The target is Peptidase C15, a pyroglutamyl peptidase I-like protein from sordariomyceta.

Target sequence: MGSVGTGTRNNVSGGEEEEETINVLITGFAPFRTNFPINPSWEIAKSLPEYLPPPPTPFKGIPGHVPPPSTTTAIPPNPTTTTTTPNPIPLPKVRLLVHPTPIHVGYRAVRDLVPSLWHLDSPPSPSSPKIDLAIHIGMAGPRGYYAIERRAHKQPYTMGDVDNNLLSDLDADLARHNIPHPWEDLPEEILSDLDMEDVLRRWRDHSPPYSDLRISEDAGHYLCDFIYYSSLAHLMKNQGGEGGGRKKKVVFLHVPCESGPAWVRVGREVCLGLVRGMVESEVVREGKLKREEEVGGL

Starting minibinder: MTKKEKLKLAVKTFIKGMKEGKGAYEKVNNILDQVFESEEEKDKFIDKYLGGNDPSLFDLNEEEIDEMIDKVL

This is the structural model for those sequences.
């Protein structure tokens, strides 16, 4: 995945007329226990449309919505009008590639799945398109805010997964068979390559004004953190060539634990706002880099 | 109820709501609002003790929950 897919108005000459499509991978988790009925992260993911829709009309009280008690911390003094929405940036077509099944909450399952999500070992095709951006969605505890995680953590992972398996046992099997650990020599923390502060600003502009949207520094040292690190690590190891580029265009989105239809509808709009914010941020960033290269060449 | 008794109730309420598939946000936060003066302190408690998605939390009996909260502070 190159840096170009998000920042350039397609330079397809008039004969092609086709804009480059930005592909956004989206995942959600299965329930944290086999006897739990649902996970809001999957309910939100599976509710997403195939393509990013046009910007919504002004958000008005969504039927059935129950705003969190903490609304005063997330909603600025002038929170409620579309007049605070920035002028739209012309965006390429954005396709949402929702992984078709909820992700099993297991260390081995996630470790085995992540390389296949990114398709880095095979050329892009219509059935396996290039992934430009990704959002992993996961459930948070009983809090009212949504968060994008700035970073993922290599360790520690001390809790058993949904199958009661420990990561330490999985890793001991690697050592026993003299297989190098897949995260050997990688940093204790890996950060997204997205401009998280710019994404947060745009995310807020494109989401319901009553939503509490934050950057978080600790994804929790469990399966949410684990899948985030797994994707960032995979991209870091496969950045191509010497030096690599800005390839780790992934965020983790934590959503409230509520699964009611009204909560899922708000989560859908929040997730779409995040996609728009991420794409806008990258389009602007790539446009600035292009102009700087042209000026620097003079 | 004392502050610790309310915290124990909040954890038990969270576990029950999640097991029933009904969520827990409103009930848990109504209890925690009686304990914490600020949203930051409340969110910190939630993030530290309820937000990690620790599956073992859901296997605790009431005595084990009580012991966990007694160690919180």

All structures and binding effects here come from computation, and none has been measured.

What happens with D47->T and L50->E together? In the starting binder, our first baseline, D47 forms a salt bridge with the target's R143, and L50 rests against the target's P142. The mutant scores below the baseline and has no reliable docked structure. Threonine lacks the charge for the bridge and glutamate is a poor partner for a proline ring, so either could be responsible.

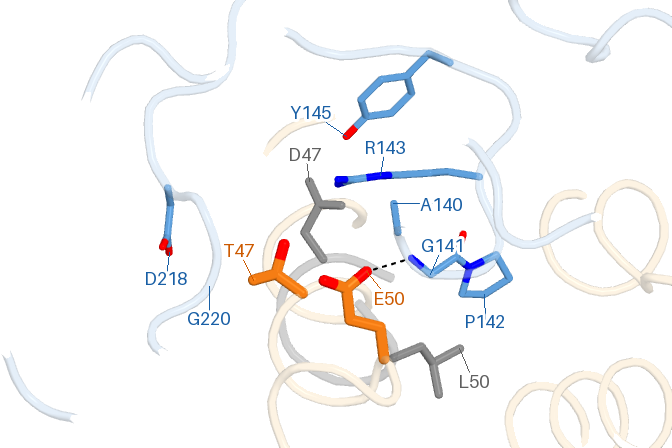
D47->T and L50->E near target P142 and R143, with old side chains gray, new ones orange and target residues blue. Only one of the repeated predictions is pictured each time, with dashes for its possible hydrogen bonds; a bond that most other predictions lack is treated as absent in the text.

How does I46->Y fare? I46, on the binder's third helix, also leans on target P142. Computed binding goes down, and the model cannot place the binder with confidence. A tyrosine ring may be too bulky for a spot that isoleucine fits.

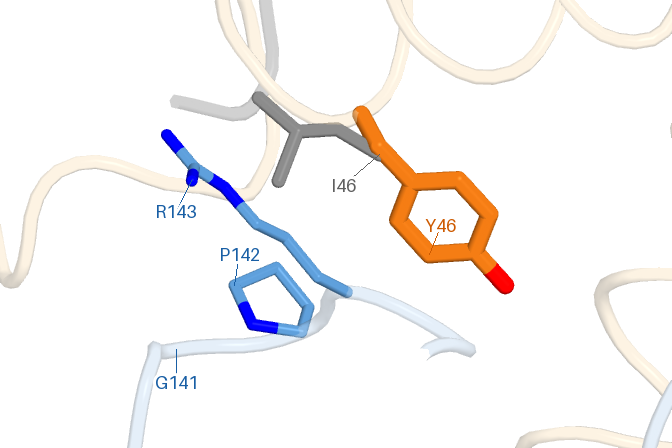
I46->Y beside target G141, P142 and R143.

What about two loop changes, G21->A and D54->E? Binder G21 grazes target P37, while D54 lies against target M159. This pair scores below the baseline, with an uncertain binding position. The loop may need glycine's flexibility or aspartate's shorter reach, but the two effects cannot be separated.

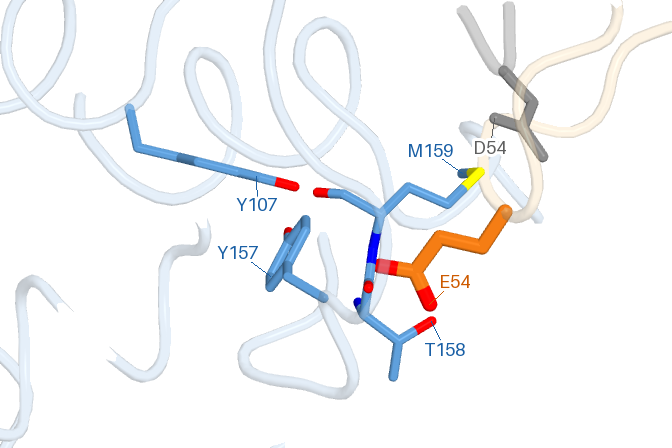
D54->E near target Y157, T158 and M159, with the mutant laid onto the earlier design's pose.

What does M18->W do? From the binder's first helix, M18 nestles among target F36, M139 and C257. Computed binding falls, and no dependable pose emerges. Methionine can bend to fit between these neighbors, which a large, rigid tryptophan probably cannot.

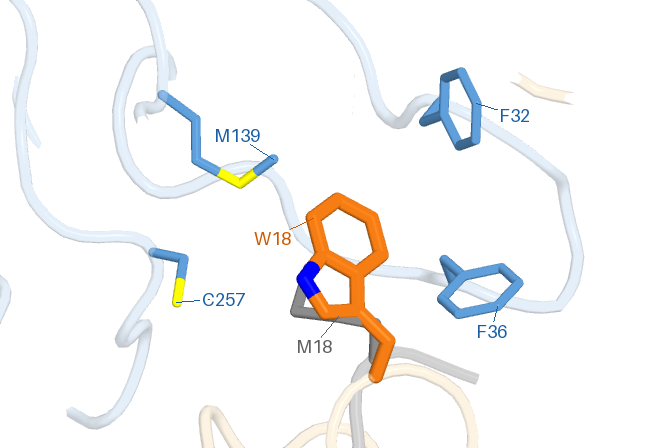
M18->W among target F32, F36, M139 and C257.

How does a charge reversal, K19->E, play out? Binder K19 lies against the ring of target F36. The mutant scores above the baseline and replaces it. E19 still touches F36, and the backbone hydrogen bond from binder P55 to target R33 drops out, so the contacts do not explain the gain. A more negative binder may suit a site containing several arginines.

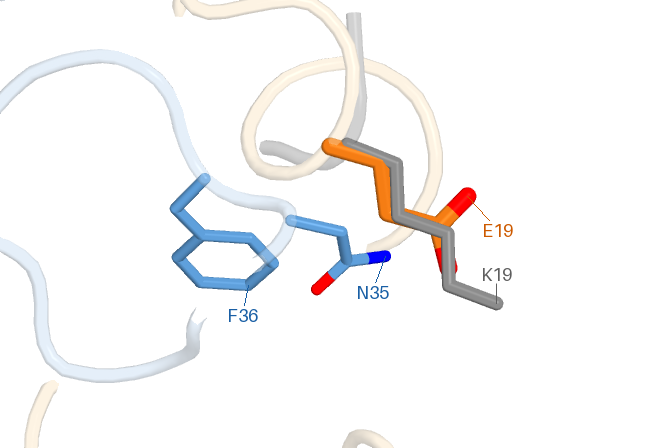
K19->E next to target N35 and F36.

And E19->I at the same position? The glutamate now rests on target F36. With isoleucine, computed binding goes down. I19 only brushes target N35, F36 and P37, and binder D47 loses a hydrogen bond to target Y145. The shorter, branched side chain may reach the ring less well, and it gives up the negative charge. E19 stays.

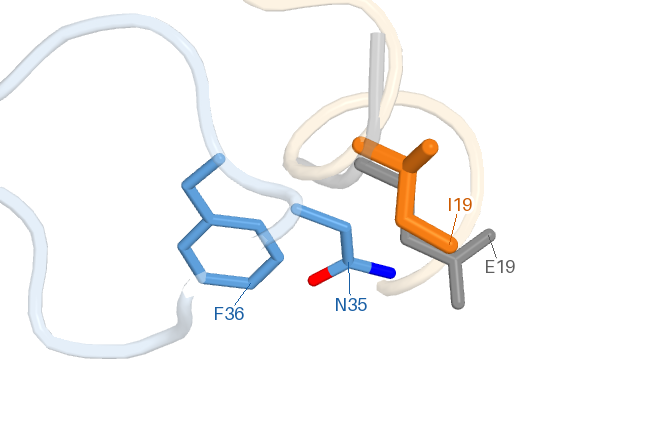
E19->I next to target N35 and F36.

What comes of A24->L? This binder loop residue hydrogen bonds to target E258 through its backbone. The mutant lands below the baseline. The bond survives and binder M18 even picks up target F32, leaving no clear cause among the contacts. The loop may simply prefer a small side chain.

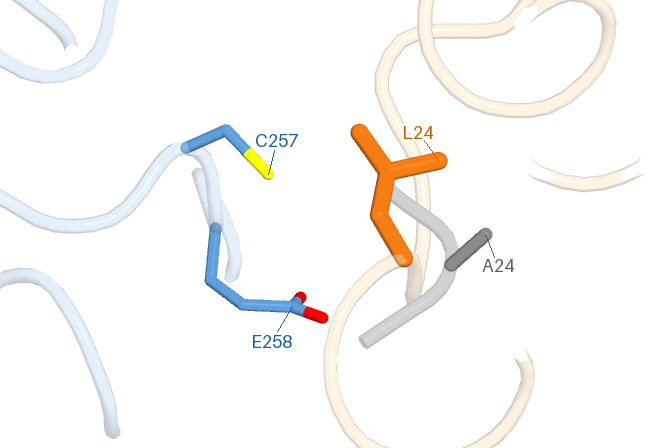
A24->L beside target C257 and E258.

What if Y25->K is paired with F58->Y? Y25, on the binder's second helix, spreads across target P68, P142, R143, G144, E258 and W263, and its backbone bonds to E258. Binder F58 sits against target R33 and F36. Computed binding drops sharply, with no trustworthy pose. Lysine would struggle to cover tyrosine's broad footprint, though the extra hydroxyl at position 58 could also be costly.

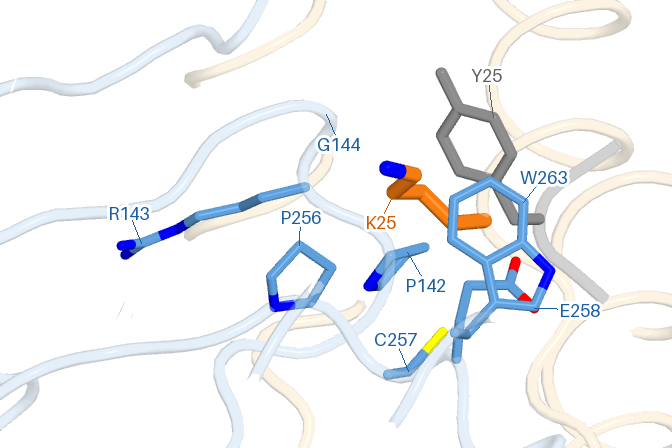
Y25->K among target P142, R143, G144, E258 and W263.

How do F14->Q and M18->V work together? On the binder's first helix, F14 touches target P142 and C257, and M18 touches target F36, M139 and C257. The mutant scores far below the baseline, and its placement is unresolved. One change adds polarity and the other shortens a side chain, plausibly eroding a shared hydrophobic patch.

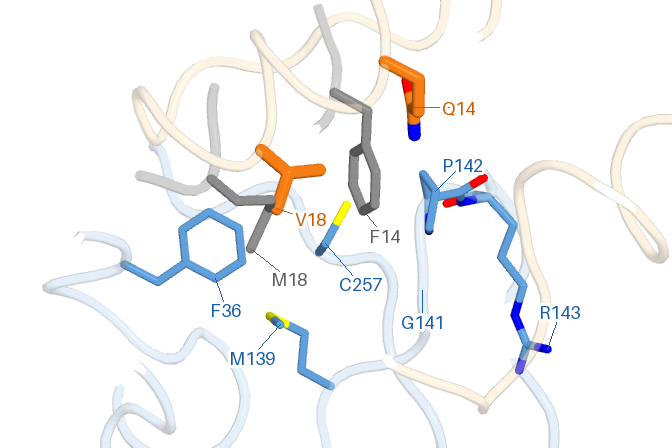
F14->Q and M18->V near target F36, M139, P142 and C257.

What about F14->L alone? The binder's phenylalanine spans target P142 and C257. Computed binding goes down. Leucine keeps P142 but misses C257, suggesting that reach matters along with hydrophobicity. A binder loop shifts too: G52 and N53 gain hydrogen bonds to the backbone of target G141 and D218, while N53 leaves target F32 and D54 leaves target M159.

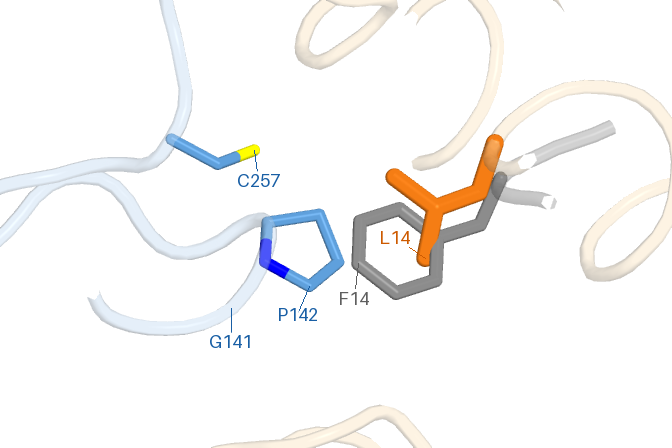
F14->L near target G141, P142 and C257.

Where do D43->E and F58->I take the design? Binder D43 makes a salt bridge with target R214, and F58 contacts target R33 and F36. The result is far below the baseline. Both new residues keep those partners, and binder P55 adds a contact with R33, so the size of the drop is unexplained. Isoleucine may be a poor substitute for a flat ring against arginine and phenylalanine.

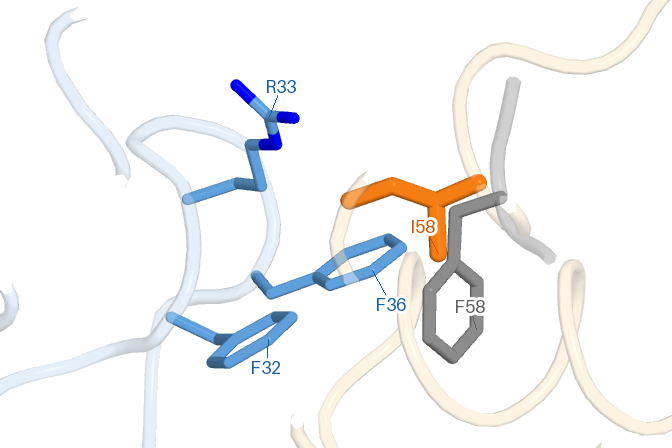
F58->I facing target F32, R33 and F36.

What if D43->E comes with K22->E instead? Binder D43 pairs with target R214, and K22 makes only glancing contact with target E258. Computed binding goes up, and both changes enter the baseline. E43 holds the salt bridge despite nearing the like-charged target D212, and E22 remains peripheral. Overall charge may again be helping, though neither change can be credited alone. The result also points to F58->I as the likelier problem in the previous mutant.

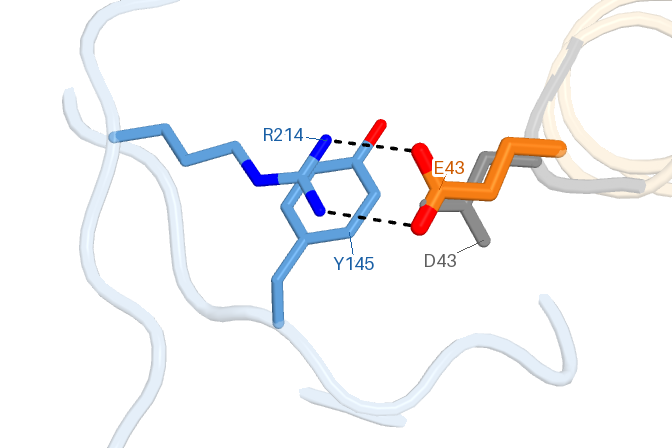
D43->E near target Y145 and R214.

What is the effect of G52->L? This glycine in a binder loop has no lasting contact with the target. The mutant scores above the baseline and is carried forward. L52 settles against target F32, M139, A140 and G141, probably filling a hydrophobic space that glycine leaves empty. Elsewhere, binder P55 gains target F32, and binder E26 makes a backbone hydrogen bond to target E258, despite their matching charges. Binder E43 moves clear of target D212, while D47 loses its bond to target Y145.

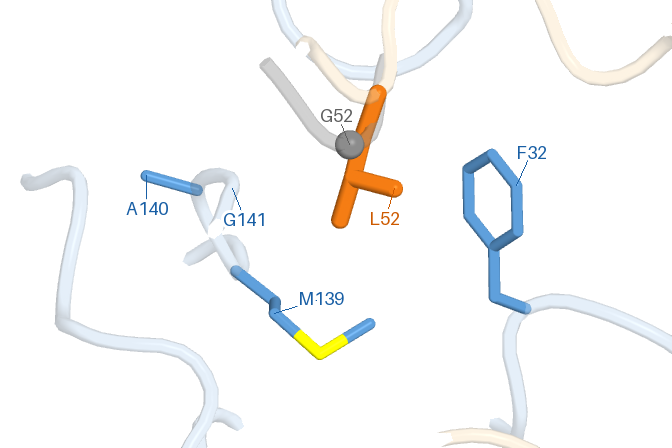
G52->L among target F32, M139, A140 and G141.

How do M18->S and D54->Q compare with that baseline? Binder M18 contacts target F36, M139 and C257, and D54 contacts target M159. Computed binding falls a long way. S18 trades its packing for a backbone hydrogen bond with target N35, and Q54 only skims M159. A few contacts appear elsewhere, but binder E19, L52 and P55 lose target F36, G141 and F32, respectively. Lost hydrophobic packing is a likely cause, though the changes share the blame.

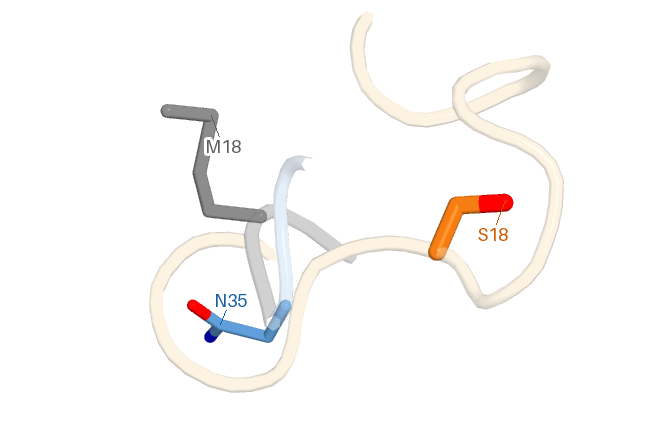
M18->S near target N35, with the old binder laid onto the new pose.

Does I15->V make a difference? I15, on the binder's first helix, has no consistent target contact. The mutant scores about level with the baseline, which keeps its isoleucine. Valine makes no steady contact either, so trimming one carbon here probably goes unnoticed at the interface.

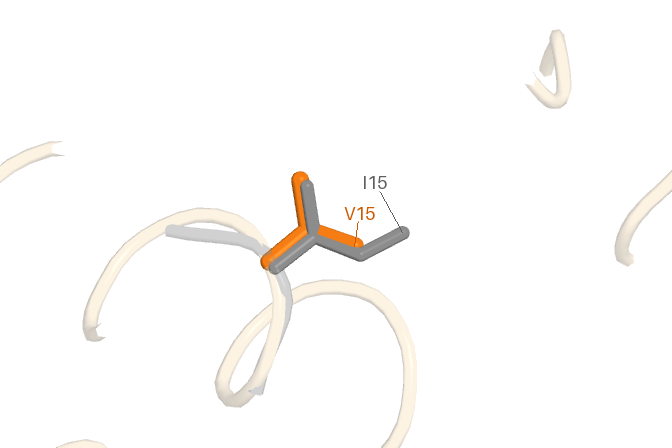
I15->V, with no target residue close enough to be drawn.

What does A24->R bring? The binder's alanine bonds through its backbone to the acidic target residue E258. Computed binding goes down. Arginine keeps that bond but forms no salt bridge, even though binder N53 gains a hydrogen bond to target G220 and binder E26 no longer crowds E258's charge. The contacts give no clear reason, but with leucine also scoring lower, a small residue seems to suit this loop.

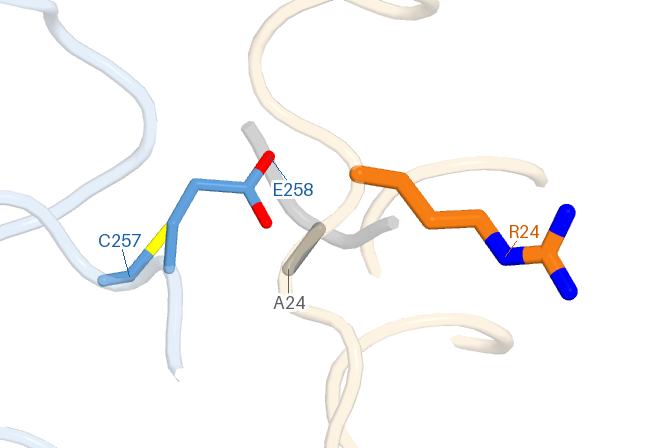
A24->R beside target C257 and E258.

The best design carries K19->E, K22->E, D43->E and G52->L. It scores far above the starting binder, and its interface is predicted with confidence.

Final sequence: MTKKEKLKLAVKTFIKGMEEGEGAYEKVNNILDQVFESEEEKEKFIDKYLGLNDPSLFDLNEEEIDEMIDKVL

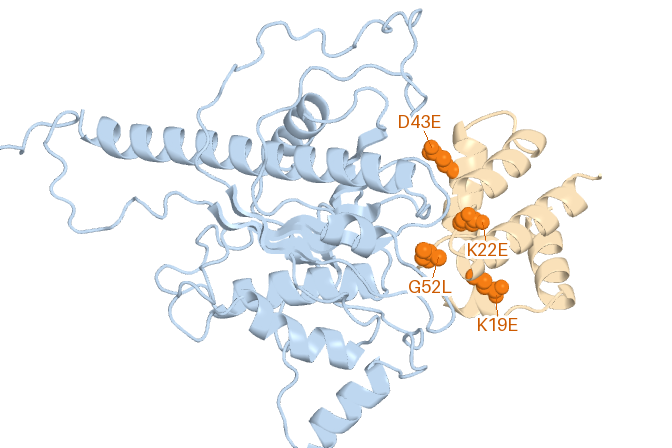
The final complex, with the target pale blue, the binder pale orange and the side chains that differ from the start as orange spheres.

For this target, the predictions favor well-fitted hydrophobic side chains on two neighboring patches. Binder F14, Y25, V28, I46 and L50 surround target P142, while binder M18, L52 and F58 cover the surface formed by target F32, F36 and M139. That means keeping aromatic rings at binder positions 14, 25 and 58, a flexible methionine at 18 and a leucine at 52, although the evidence for 25 and 58 comes only from paired changes.

Around this core, the modelled interface uses acidic binder residues: E43, D47 and D59 pair with target R214, R143 and R33. Glutamate is also favored at binder position 19 and, together with E43, at 22. Target E258 is held by the backbone of binder residues 23 to 26, with alanine preferred at 24. The predictions argue against extra bulk at binder positions 18, 24 and 46, and against making the hydrophobic anchors smaller or more polar.